Student: The target is an XRE family transcriptional regulator from Pseudomonas, and this may be only one domain of it: MKRQDCVSCGMHNAMHWFEDRNFEVDFKALKKSVPRLSGWQCEACSEIELDPESAQRYSDASDELVYQSRREVANEMKRIRRKLHFTQRAAVELLSGGGHNAFSRYERAEIDPPKPLFVLMHLLDRHPELVEDIKSISEGKAPWHPPSPREGKHSLT
The starting binder is a nanobody of 120 residues: QVQLQESGGGLVQAGGSLRLSCAASGSISDFNRMDWDRQAPGKQRELVATIVPEGILSYADSVKGRFTISRDNAKNTVYLQMNSLKPEDTAVYYCNARDPTYGYGSKTYWGQGTQVTVSS

In silico complex, binder last:
């Protein structure tokens, strides 16, 4: 029966050894089970200390969830860009700014897009007609306006 | 871009205490794994303490019961409290953070290190 002091709360012999315990890692809506971890848990403050091998496996699982989340964002960035018929270069010039390879990096999950850009992409996904307004703004022109109304009612919807 | 800056090193008598700090800037969060490593002259760098997501901890056997790693998320800072210091704890102490961009361990950011010297 293994015991040690809890370095976090200072309680004497409060750490109890465990093994074969399953842990769950959560990141946003993603979850992953990490099986058969071993370490110590304090009976007084509930602090958890994993052995080095278990800590590595927990950390690797956490990194996988973060990467999976970034890949999902990257896939959405690519899908929307292609739906709008932009090259990566055009998307940088018109939407994101920054370095020439910014969209390539977003779409390879190397970095997350800034939140404003991600929101803009989703707005354009739902309202692709707004691209014309963006072009006008980018060119220093007034926002896009609909054509002058026809005299009398003539709807083609 | 992540930058890490250690502080709190110095000279201390055996049996004394020091508290190291690692201030992080840039794209780092409490979800990143943060480690303290040390390297004594002529020796290989060794892992000392780890904090992983959910505040879960891990320690090298040589420092268990004497060292405590902690994180202050509001200050974006990781600490190493070192008690009951021994001459063999003499080393340059480095903090590092893992970037999960390419999966675990694909890119690690390192601080410049802080010298800890324990005299007998």
């Amino acid at each position: 029966m293994k015991r040690q002091d809890c370095v976090s709360c200072g309680m004497h012999n409060a750490m109890h050894w465990f093994e074969d315990r399953n842990f769950e890692v959560d990141f946003k809506a993603l979850k992953k089970s990490v099986p058969r971890l071993s370490g110590w848990q304090c009976e007084a403050c509930s602090e958890i200390e994993l052995d080095p091998e278990s800590a590595q496996r927990y950390s690797d699982a956490s990194d996988e969830l973060v990467y999976q989340s970034r890949r999902e964002v990257a896939n959405e960035m690519k899908r929307i860009r292609r739906k709008l018929h932009f090259t990566q270069r055009a998307a940088v010039e018109l939407l994101s700014g920054g370095g020439h390879n910014a969209f390539s990096r977003y779409e390879r999950a190397e970095i997350d897009p800034p939140k404003p850009l991600f929101v803009l992409m989703h707005l354009l996904d739902r309202h692709p007609e707004l691209v014309e307004d963006i072009k006008s703004i980018s060119e220093g022109k007034a926002p896009w306006h609909p054509p002058s109304p026809r005299e009398g009612k003539h709807s083609l919807t | 871009q992540v930058q890490l800056q250690e502080s709190g090193g110095g000279l201390v008598q055996a049996g004394g205490s020091l508290r190291l700090s690692c201030a992080a800037s840039g794209s780092i969060s409490d979800f990143n794994r943060m480690d303290w490593d040390r390297q004594a002259p002529g020796k290989q760098r060794e892992l000392v303490a780890t904090i992983v997501p959910e505040g879960i901890l891990s320690y090298a056997d040589s420092v268990k019961g004497r060292f405590t790693i902690s994180r202050d998320n509001a200050k974006n800072t990781v600490y190493l409290q070192m008690n009951s210091l021994k001459p063999e704890d003499t080393a340059v102490y480095y903090c590092n953070a893992r970037d999960p961009t390419y999966g675990y361990g694909s890119k690690t950011y390192w601080g410049q290190g802080t010298q800890v010297t324990v005299s007998s």
Residues are counted straight along each chain, not by an antibody scheme. Where on the target does the nanobody sit?

Tutor: On a patch with two faces. One is made of strands, with target residues Phe23 to Phe27 and Glu47 to Leu50. The other is a helical stretch from target Pro52 to Arg70, and loops around target Val7 and Ala109 to Asp112 lie at the edges. The binder's CDR2 does much of the work. Its Ile56 packs against target Phe23, Ile48, Leu50 and Tyr58, its Leu57 pairs backbone to backbone with target Ile48 and Leu50, and its Ser58 side chain hydrogen-bonds to the backbone of target Leu50. CDR1 adds Phe31 on target Phe27 and Arg33 hydrogen-bonded to target Gln56. CDR3 leans on the helix, and framework Lys64 forms a salt bridge with target Glu49.

Both the structures and the verdicts on binding are computed, the verdicts from a predicted score for the interface, and nothing here has been measured. Whether any of these designs really binds is unknown.

Student: Round one puts glycine in place of Tyr104, in CDR3. The tyrosine packs on target Asp60 and Asp63. Does the variant retain, exceed or fall short of the starting design's predicted binding?

Tutor: It exceeds it, by prediction, and becomes the current lead. Gly104 has no steady contact with the target, so the gain doesn't come from a new side-chain contact. One inference is that a bulky aromatic ring beside two acidic residues was worth little, and that losing it costs nothing.

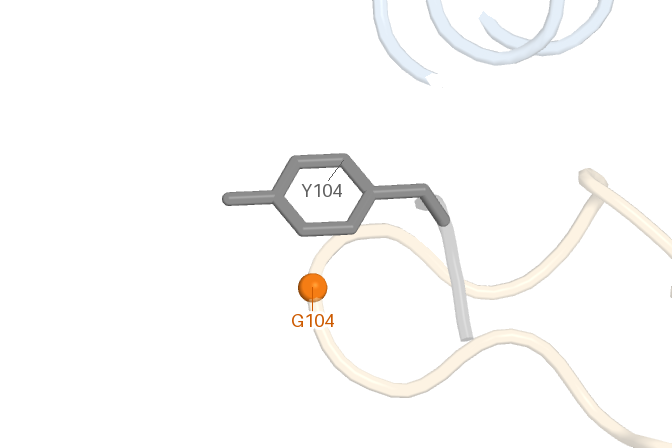
Glycine (orange) in place of the binder's Tyr104 (gray), with the old binder laid onto the new pose; no target residue, which would be blue, is close enough to be drawn. Throughout, dashed lines are the polar contacts of just the one model drawn; the text follows the consensus of the predictions, so the two can differ.

Student: Next, asparagine in place of Ser58 in CDR2. That serine's side chain hydrogen-bonds to the backbone of target Leu50. Is the binder improved by this mutation?

Tutor: It appears not; predicted binding worsens by a large margin, and the current lead stays. The model no longer settles on a trustworthy placement for the nanobody, so there are no new contacts to read. Asparagine is polar too, so polarity alone isn't enough here. Its larger size is the likelier problem, though that is an inference.

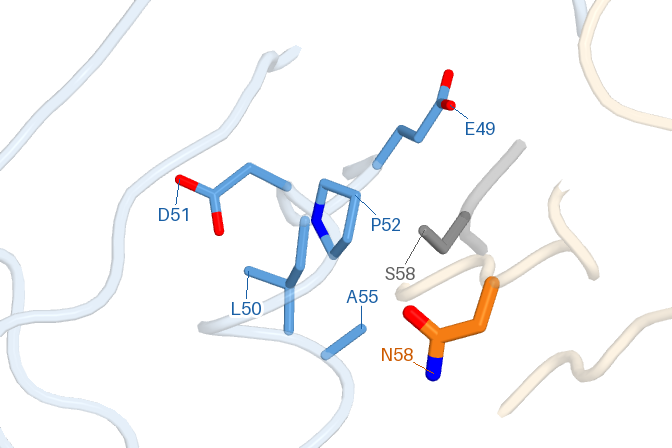
Asparagine in place of the binder's Ser58, with target Glu49, Leu50, Asp51, Pro52 and Ala55.

Student: The third round has three mutations: leucine in place of Ile56, asparagine in place of Pro100 and glutamate in place of Thr101. Ile56 sits among target Phe23, Ile48, Leu50 and Tyr58, Pro100 packs on target Asp63 and Val66, and Thr101 packs on target Arg70. Do they help or hurt?

Tutor: Together they hurt: the predicted binding is worse, and the current lead is unchanged. Yet the contacts look no poorer. Leu56 touches the same four target residues. Asn100 keeps its packing and adds hydrogen bonds to target Asp63 and, through its own backbone, to target Arg70. Tyr102 also gains contacts with target Ile111 and Asp112. Only Glu101 does less, hardly meeting target Arg70 despite the opposite charge. The contacts don't explain the drop, and the three mutations can't be separated.

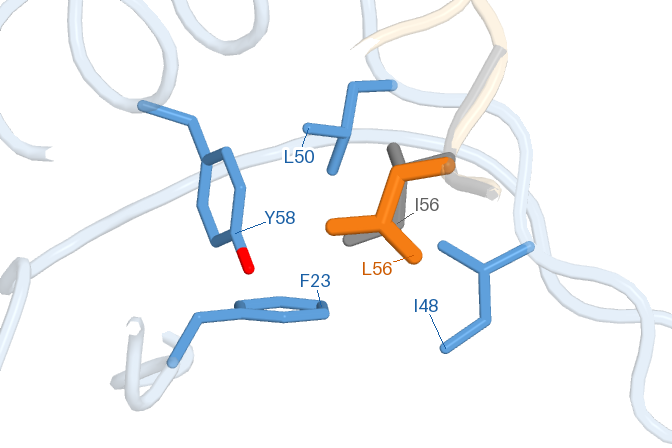
Leucine in place of the binder's Ile56, with target Phe23, Ile48, Leu50 and Tyr58.

Student: Asparagine in place of Asp30, in CDR1, is the fourth round. The aspartate has no steady contact with the target. Is binding gained or reduced?

Tutor: Neither; the prediction is about the same, and the current lead stays. Asn30 has no steady contact either. The mutation removes a negative charge, but at a position the target doesn't seem to feel.

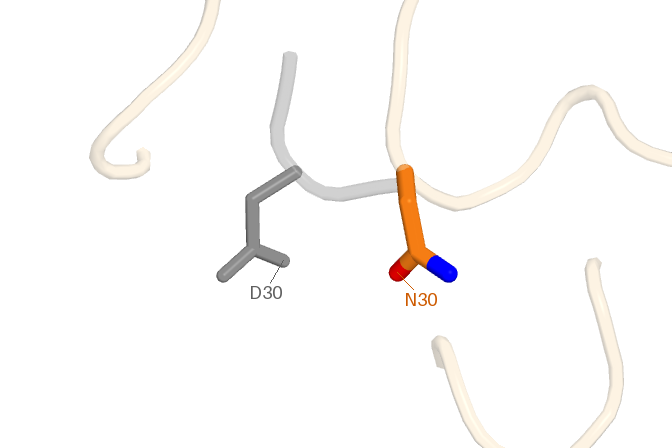
Asparagine in place of the binder's Asp30; no target residue is close enough to be drawn.

Student: Now tryptophan in place of Leu57 in CDR2. The leucine packs on target Glu47, while its backbone pairs with target Ile48 and Leu50. Keep or toss, binding-wise?

Tutor: Toss; predicted binding is far worse, and the current lead stands. On paper the contacts grow: Trp57 keeps the backbone pairing and packs on target Ser8, Glu47 and Glu49. So the contact list doesn't account for the loss. Tryptophan is the largest side chain, and it may simply be too big for this spot.

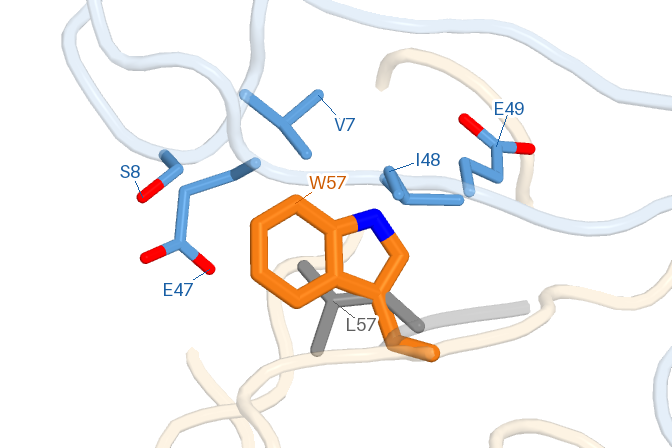
Tryptophan in place of the binder's Leu57, with target Val7, Ser8, Glu47, Ile48 and Glu49.

Student: Another triple, all in CDR2: glutamine in place of Val52, phenylalanine in place of Glu54 and histidine in place of Tyr59. Val52 packs on target Tyr58, Glu54 only grazes that same tyrosine, and Tyr59 packs on target Glu49. Does this variant retain, exceed or fall short of the lead's predicted binding?

Tutor: It falls short, and the current lead carries on. Again there are more contacts, not fewer. Gln52 hydrogen-bonds to the backbone of target Ala55 and Ser59, Phe54 packs on target Asp26, and His59 hydrogen-bonds to target Glu49. Arg33 gains a hydrogen bond to target Ser59 as well. A greasy ring against a charged aspartate is a doubtful match, but that is only a guess, and no one mutation can be blamed.

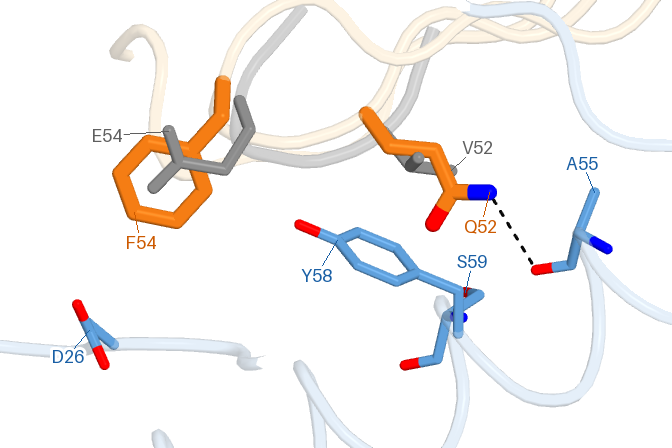
Glutamine in place of the binder's Val52 and phenylalanine in place of its Glu54, with target Asp26, Ala55, Tyr58 and Ser59.

Student: In CDR3, glutamine in place of Tyr102. In the current lead, that tyrosine makes only glancing contact with target Glu110. Is the binder improved?

Tutor: It appears not; nothing much changes in the prediction, and the lead stays. Gln102 does find partners: it packs on target Tyr67, Arg108 and Ala109, and its side chain hydrogen-bonds to the backbone of the last two. Those additions bring no predicted gain. Polar contacts at the edge of an interface often replace contacts with water, which may be why.

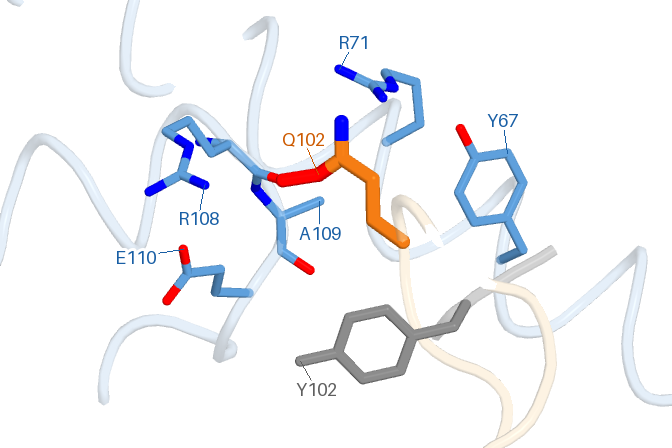
Glutamine in place of the binder's Tyr102, with target Tyr67, Arg71, Arg108, Ala109 and Glu110.

Student: Back to Leu57, this time with tyrosine in its place. The leucine still packs on target Glu47 and pairs with the strand through its backbone. Does tyrosine help or hurt?

Tutor: Neither; the prediction is about level with the current lead, which stays. Tyr57 keeps the backbone pairing and packs on target Val7, Glu47, Ile48 and Glu49. Set beside the tryptophan result, this suggests that an aromatic ring is tolerated here and that tryptophan's extra bulk is the trouble.

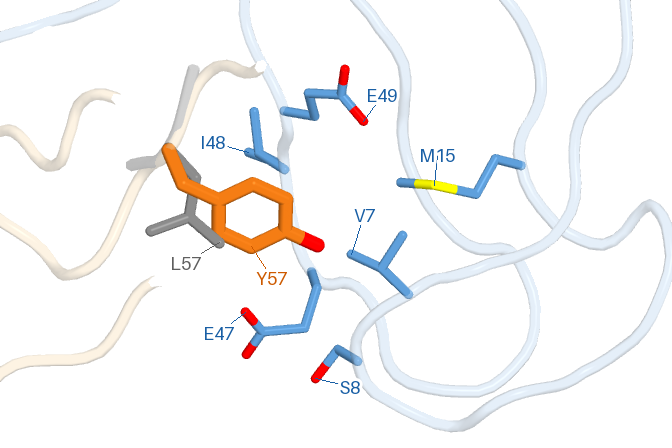
Tyrosine in place of the binder's Leu57, with target Val7, Ser8, Met15, Glu47, Ile48 and Glu49.

Student: And histidine in place of Ser58, whose side chain holds the backbone of target Leu50. Is binding gained or reduced?

Tutor: Reduced, and by a lot, in the prediction; the lead stays. As with asparagine, the modelled complex loses any reliable placement. Both replacements are polar and both are larger than serine, so the shared inference is that this position has room only for something small.

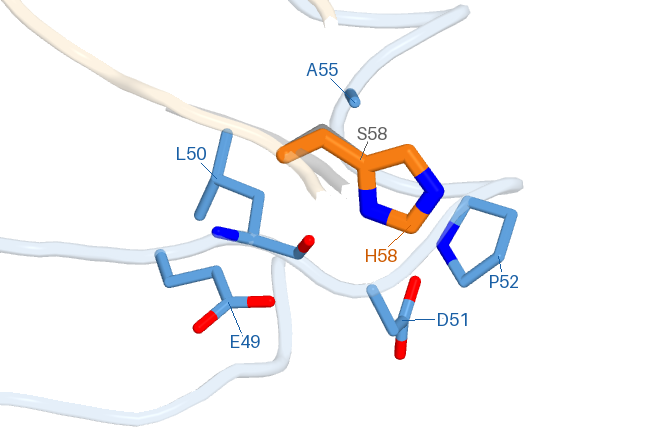
Histidine in place of the binder's Ser58, with target Glu49, Leu50, Asp51, Pro52 and Ala55.

Student: Leucine in place of Val52 now, on its own. The valine packs on target Tyr58. Keep or toss?

Tutor: Keep; predicted binding improves, and this variant, which still carries Gly104, is the new current lead. Leu52 packs on target Ala55, Tyr58 and Ser59. Nearby, Phe31 now packs on target Ser62, and Arg33 hydrogen-bonds to target Ser59. A likely reason is that leucine, slightly larger and just as greasy, covers more of the helix.

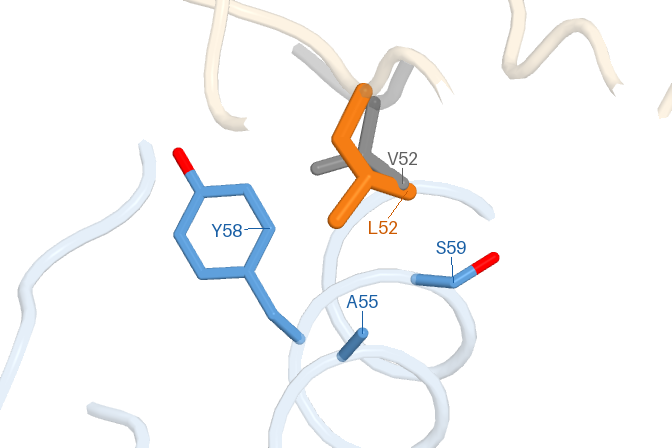
Leucine in place of the binder's Val52, with target Ala55, Tyr58 and Ser59.

Student: From that lead, asparagine in place of Glu54. The glutamate sits near target Asp26, so two negative charges are close together. Does the variant retain, exceed or fall short of the lead's predicted binding?

Tutor: It retains it, so the current lead doesn't change. Asn54 loses the like charge and hydrogen-bonds to target Tyr58. That sounds favorable, but the prediction barely moves, so the charge clash is probably mild.

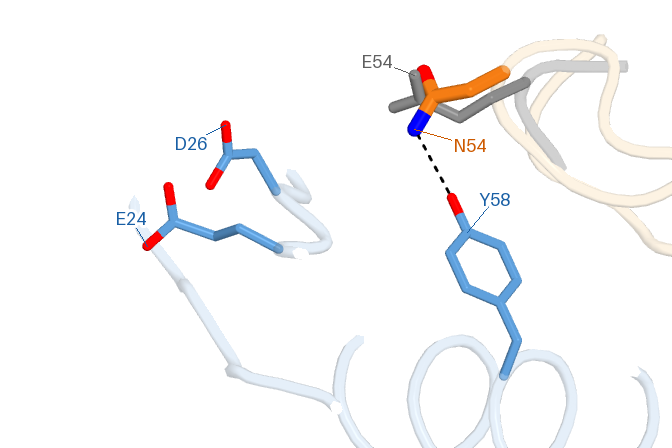
Asparagine in place of the binder's Glu54, with target Glu24, Asp26 and Tyr58.

Student: Glycine in place of Asp99 in CDR3 comes next. The aspartate forms a salt bridge with target Arg70. Is the binder improved?

Tutor: It appears not; predicted binding is about the same, and the lead stays. Gly99 has no steady contact, and Phe31 loses its packing on target Phe27, Ser62 and Val66. In return, Asn32 hydrogen-bonds to target Asp63, the backbone of Thr101 to target Arg70, and Tyr102 packs on target Glu110. The gains may offset the losses. Either way, the salt bridge doesn't look essential.

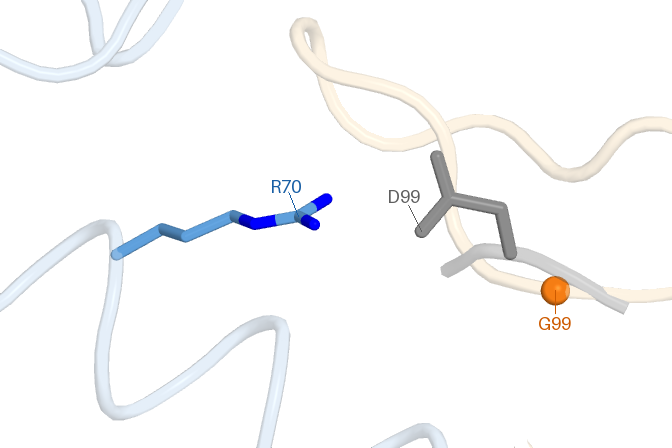
Glycine in place of the binder's Asp99, with target Arg70.

Student: Three more CDR2 mutations together: tyrosine in place of Leu52, arginine in place of Ile56 and isoleucine in place of Leu57. Leu52 packs on target Ala55, Tyr58 and Ser59. Ile56 is in its greasy pocket of target Phe23, Ile48, Leu50 and Tyr58. Leu57 packs on target Glu47 and pairs with the strand. Do they help or hurt?

Tutor: They hurt badly, by prediction, and the current lead remains. No dependable pose is left, so none of the three has contacts to report. A charged arginine among greasy residues is the most suspicious change, but that is inference, since nothing here isolates it.

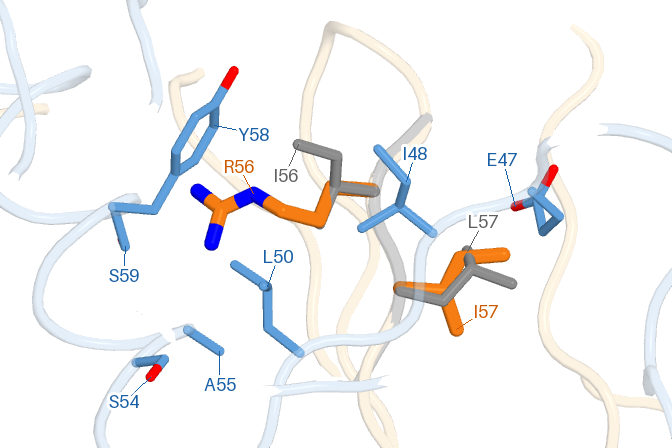
Arginine in place of the binder's Ile56 and isoleucine in place of its Leu57, with the variant laid onto the earlier design's pose and target Glu47, Ile48, Leu50, Ser54, Ala55, Tyr58 and Ser59 drawn.

Student: Tryptophan in place of Tyr102 is next. In this lead, the tyrosine packs on target Arg71. Is binding gained or reduced?

Tutor: Neither; it's predicted to be about unchanged, and the lead stays. Trp102 keeps target Arg71 and adds target Ala109. Like glutamine before it, the larger ring finds extra contact without predicted benefit, so this position seems tolerant.

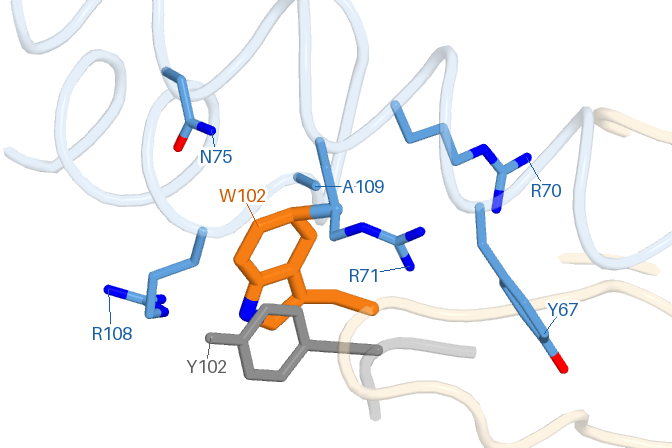
Tryptophan in place of the binder's Tyr102, with target Tyr67, Arg70, Arg71, Asn75, Arg108 and Ala109.

Student: Leu57 again, replaced by methionine. The leucine has its packing on target Glu47 and its backbone pairing. Keep or toss?

Tutor: Either. Predicted binding is about the same, and the current lead stays. Met57 keeps the backbone bonds to target Ile48 and Leu50 but drops the packing on target Glu47. That packing seems to matter little, perhaps because a greasy side chain gains little from a charged one.

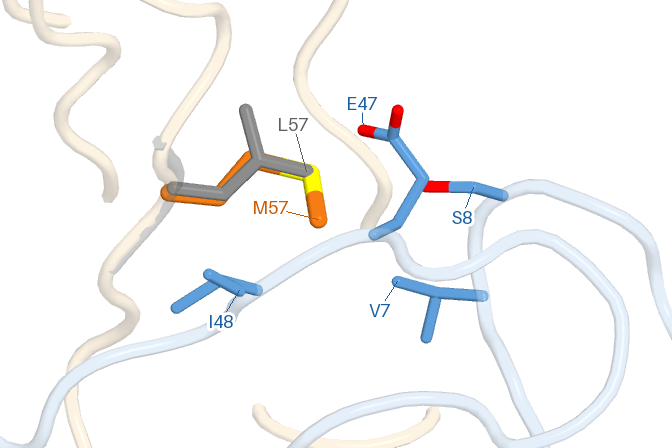
Methionine in place of the binder's Leu57, with target Val7, Ser8, Glu47 and Ile48.

Student: A triple: threonine in place of Glu54, phenylalanine in place of Ile56 and valine in place of Leu57. Glu54 is near target Asp26, Ile56 fills the greasy pocket, and Leu57 touches target Glu47 and pairs with the strand. Does it retain, exceed or fall short of the lead's predicted binding?

Tutor: It retains it, and the lead is unchanged. Thr54 packs on target Tyr58, while Pro53 lets go of that tyrosine. Phe56 touches the same four residues as isoleucine did. Val57 keeps the backbone pairing and packs on target Glu49. Phenylalanine is also greasy, which may be why the pocket accepts it, though effects within the trio could be canceling out.

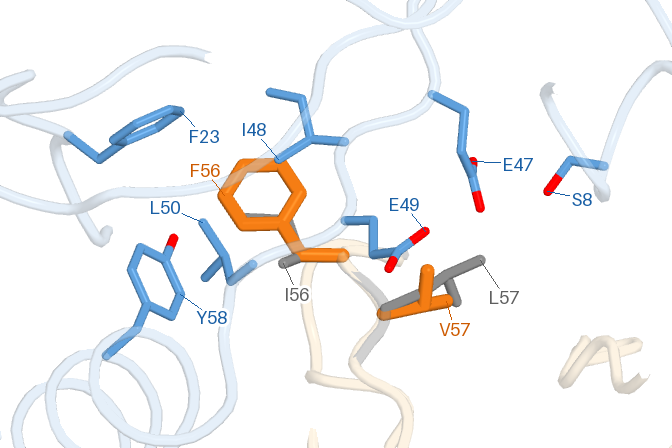
Phenylalanine in place of the binder's Ile56 and valine in place of its Leu57, with target Ser8, Phe23, Glu47, Ile48, Glu49, Leu50 and Tyr58.

Student: Then alanine in place of Glu54, valine in place of Leu57 and threonine in place of Asp99. Those remove the charge near target Asp26, the leucine on target Glu47 and the salt bridge to target Arg70. Is the binder improved?

Tutor: It appears so; predicted binding is better, and this triple becomes the current lead. Ala54 hardly meets target Tyr58, Val57 packs on target Glu47 and Glu49 with its backbone pairing intact, and Thr99 has no steady contact. Arg33 loses its bond to target Ser59, while Tyr102 gains packing on target Glu110 and Ile111 and a hydrogen bond to target Asp112. Shedding two negative charges near an acidic patch may help, but the credit can't be divided among the three.

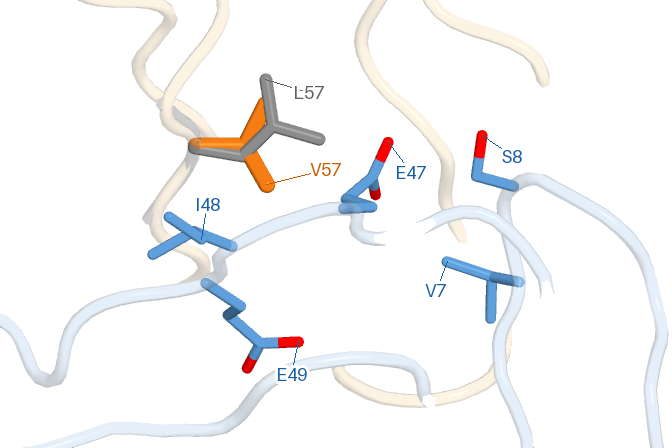
Valine in place of the binder's Leu57, with target Val7, Ser8, Glu47, Ile48 and Glu49.

Student: From there, histidine in place of Leu52, which packs on target Ala55, Tyr58 and Ser59. Does it help or hurt?

Tutor: It hurts; predicted binding is far worse, and the lead stays. His52 still packs on target Tyr58 and Ser59 but not Ala55, and Phe31 loses target Val25, Phe27 and Ser62. Histidine is more polar than leucine, which probably suits this greasy contact poorly.

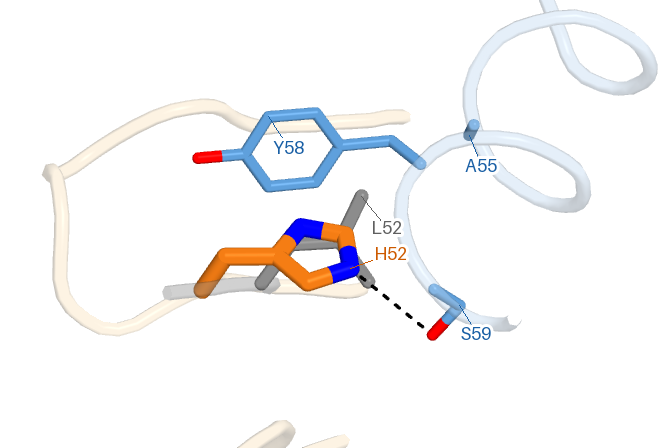
Histidine in place of the binder's Leu52, with target Ala55, Tyr58 and Ser59.

Student: So which design finishes as the best, and how does it differ from the start?

Tutor: The lead from the alanine, valine and threonine round. It has Leu52, Ala54, Val57, Thr99 and Gly104, and its predicted binding is far better than the starting design's.
The final sequence: QVQLQESGGGLVQAGGSLRLSCAASGSISDFNRMDWDRQAPGKQRELVATILPAGIVSYADSVKGRFTISRDNAKNTVYLQMNSLKPEDTAVYYCNARTPTYGGGSKTYWGQGTQVTVSS

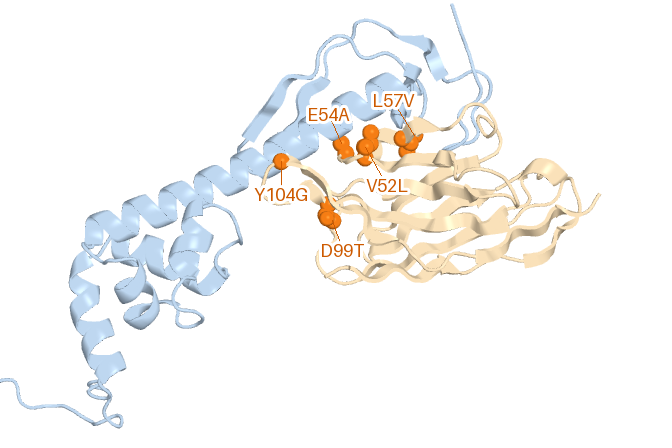
The whole final complex, with the target in pale blue, the binder in pale orange and the side chains that differ from the start as orange spheres.

Student: What does this target want from a binder, then?

Tutor: The predictions favor a CDR2 that is greasy where it meets the helix and strands, and small where it meets the backbone of target Leu50. At position 52, choose leucine: it beat valine, and histidine was far worse. Glutamine and tyrosine appeared there only in groups that did poorly. At 56, stay greasy. Isoleucine fits the pocket of target Phe23, Ile48, Leu50 and Tyr58, phenylalanine was tolerated in a group, and arginine belonged to a group that collapsed. At 58, keep serine, since both larger polar replacements failed badly.

Position 57 is more forgiving, because its backbone does the steady work. Tyrosine and methionine matched leucine, and valine is in the final design, but avoid tryptophan.

In CDR3, glycine at 104 is favored over tyrosine. Position 102 accepts tyrosine, glutamine or tryptophan. The salt bridge from Asp99 to target Arg70 looks dispensable, and so does the negative charge at 54, near target Asp26.

Some contacts kept in the final model were never tested by mutation: Phe31 on target Val25, Phe27, Ser62 and Val66, Arg33 with target Gln56, and Lys64 with target Glu49. Keeping them is sensible, but their worth is assumed. Finally, don't just count contacts: several variants gained them and were still predicted to bind no better, or worse.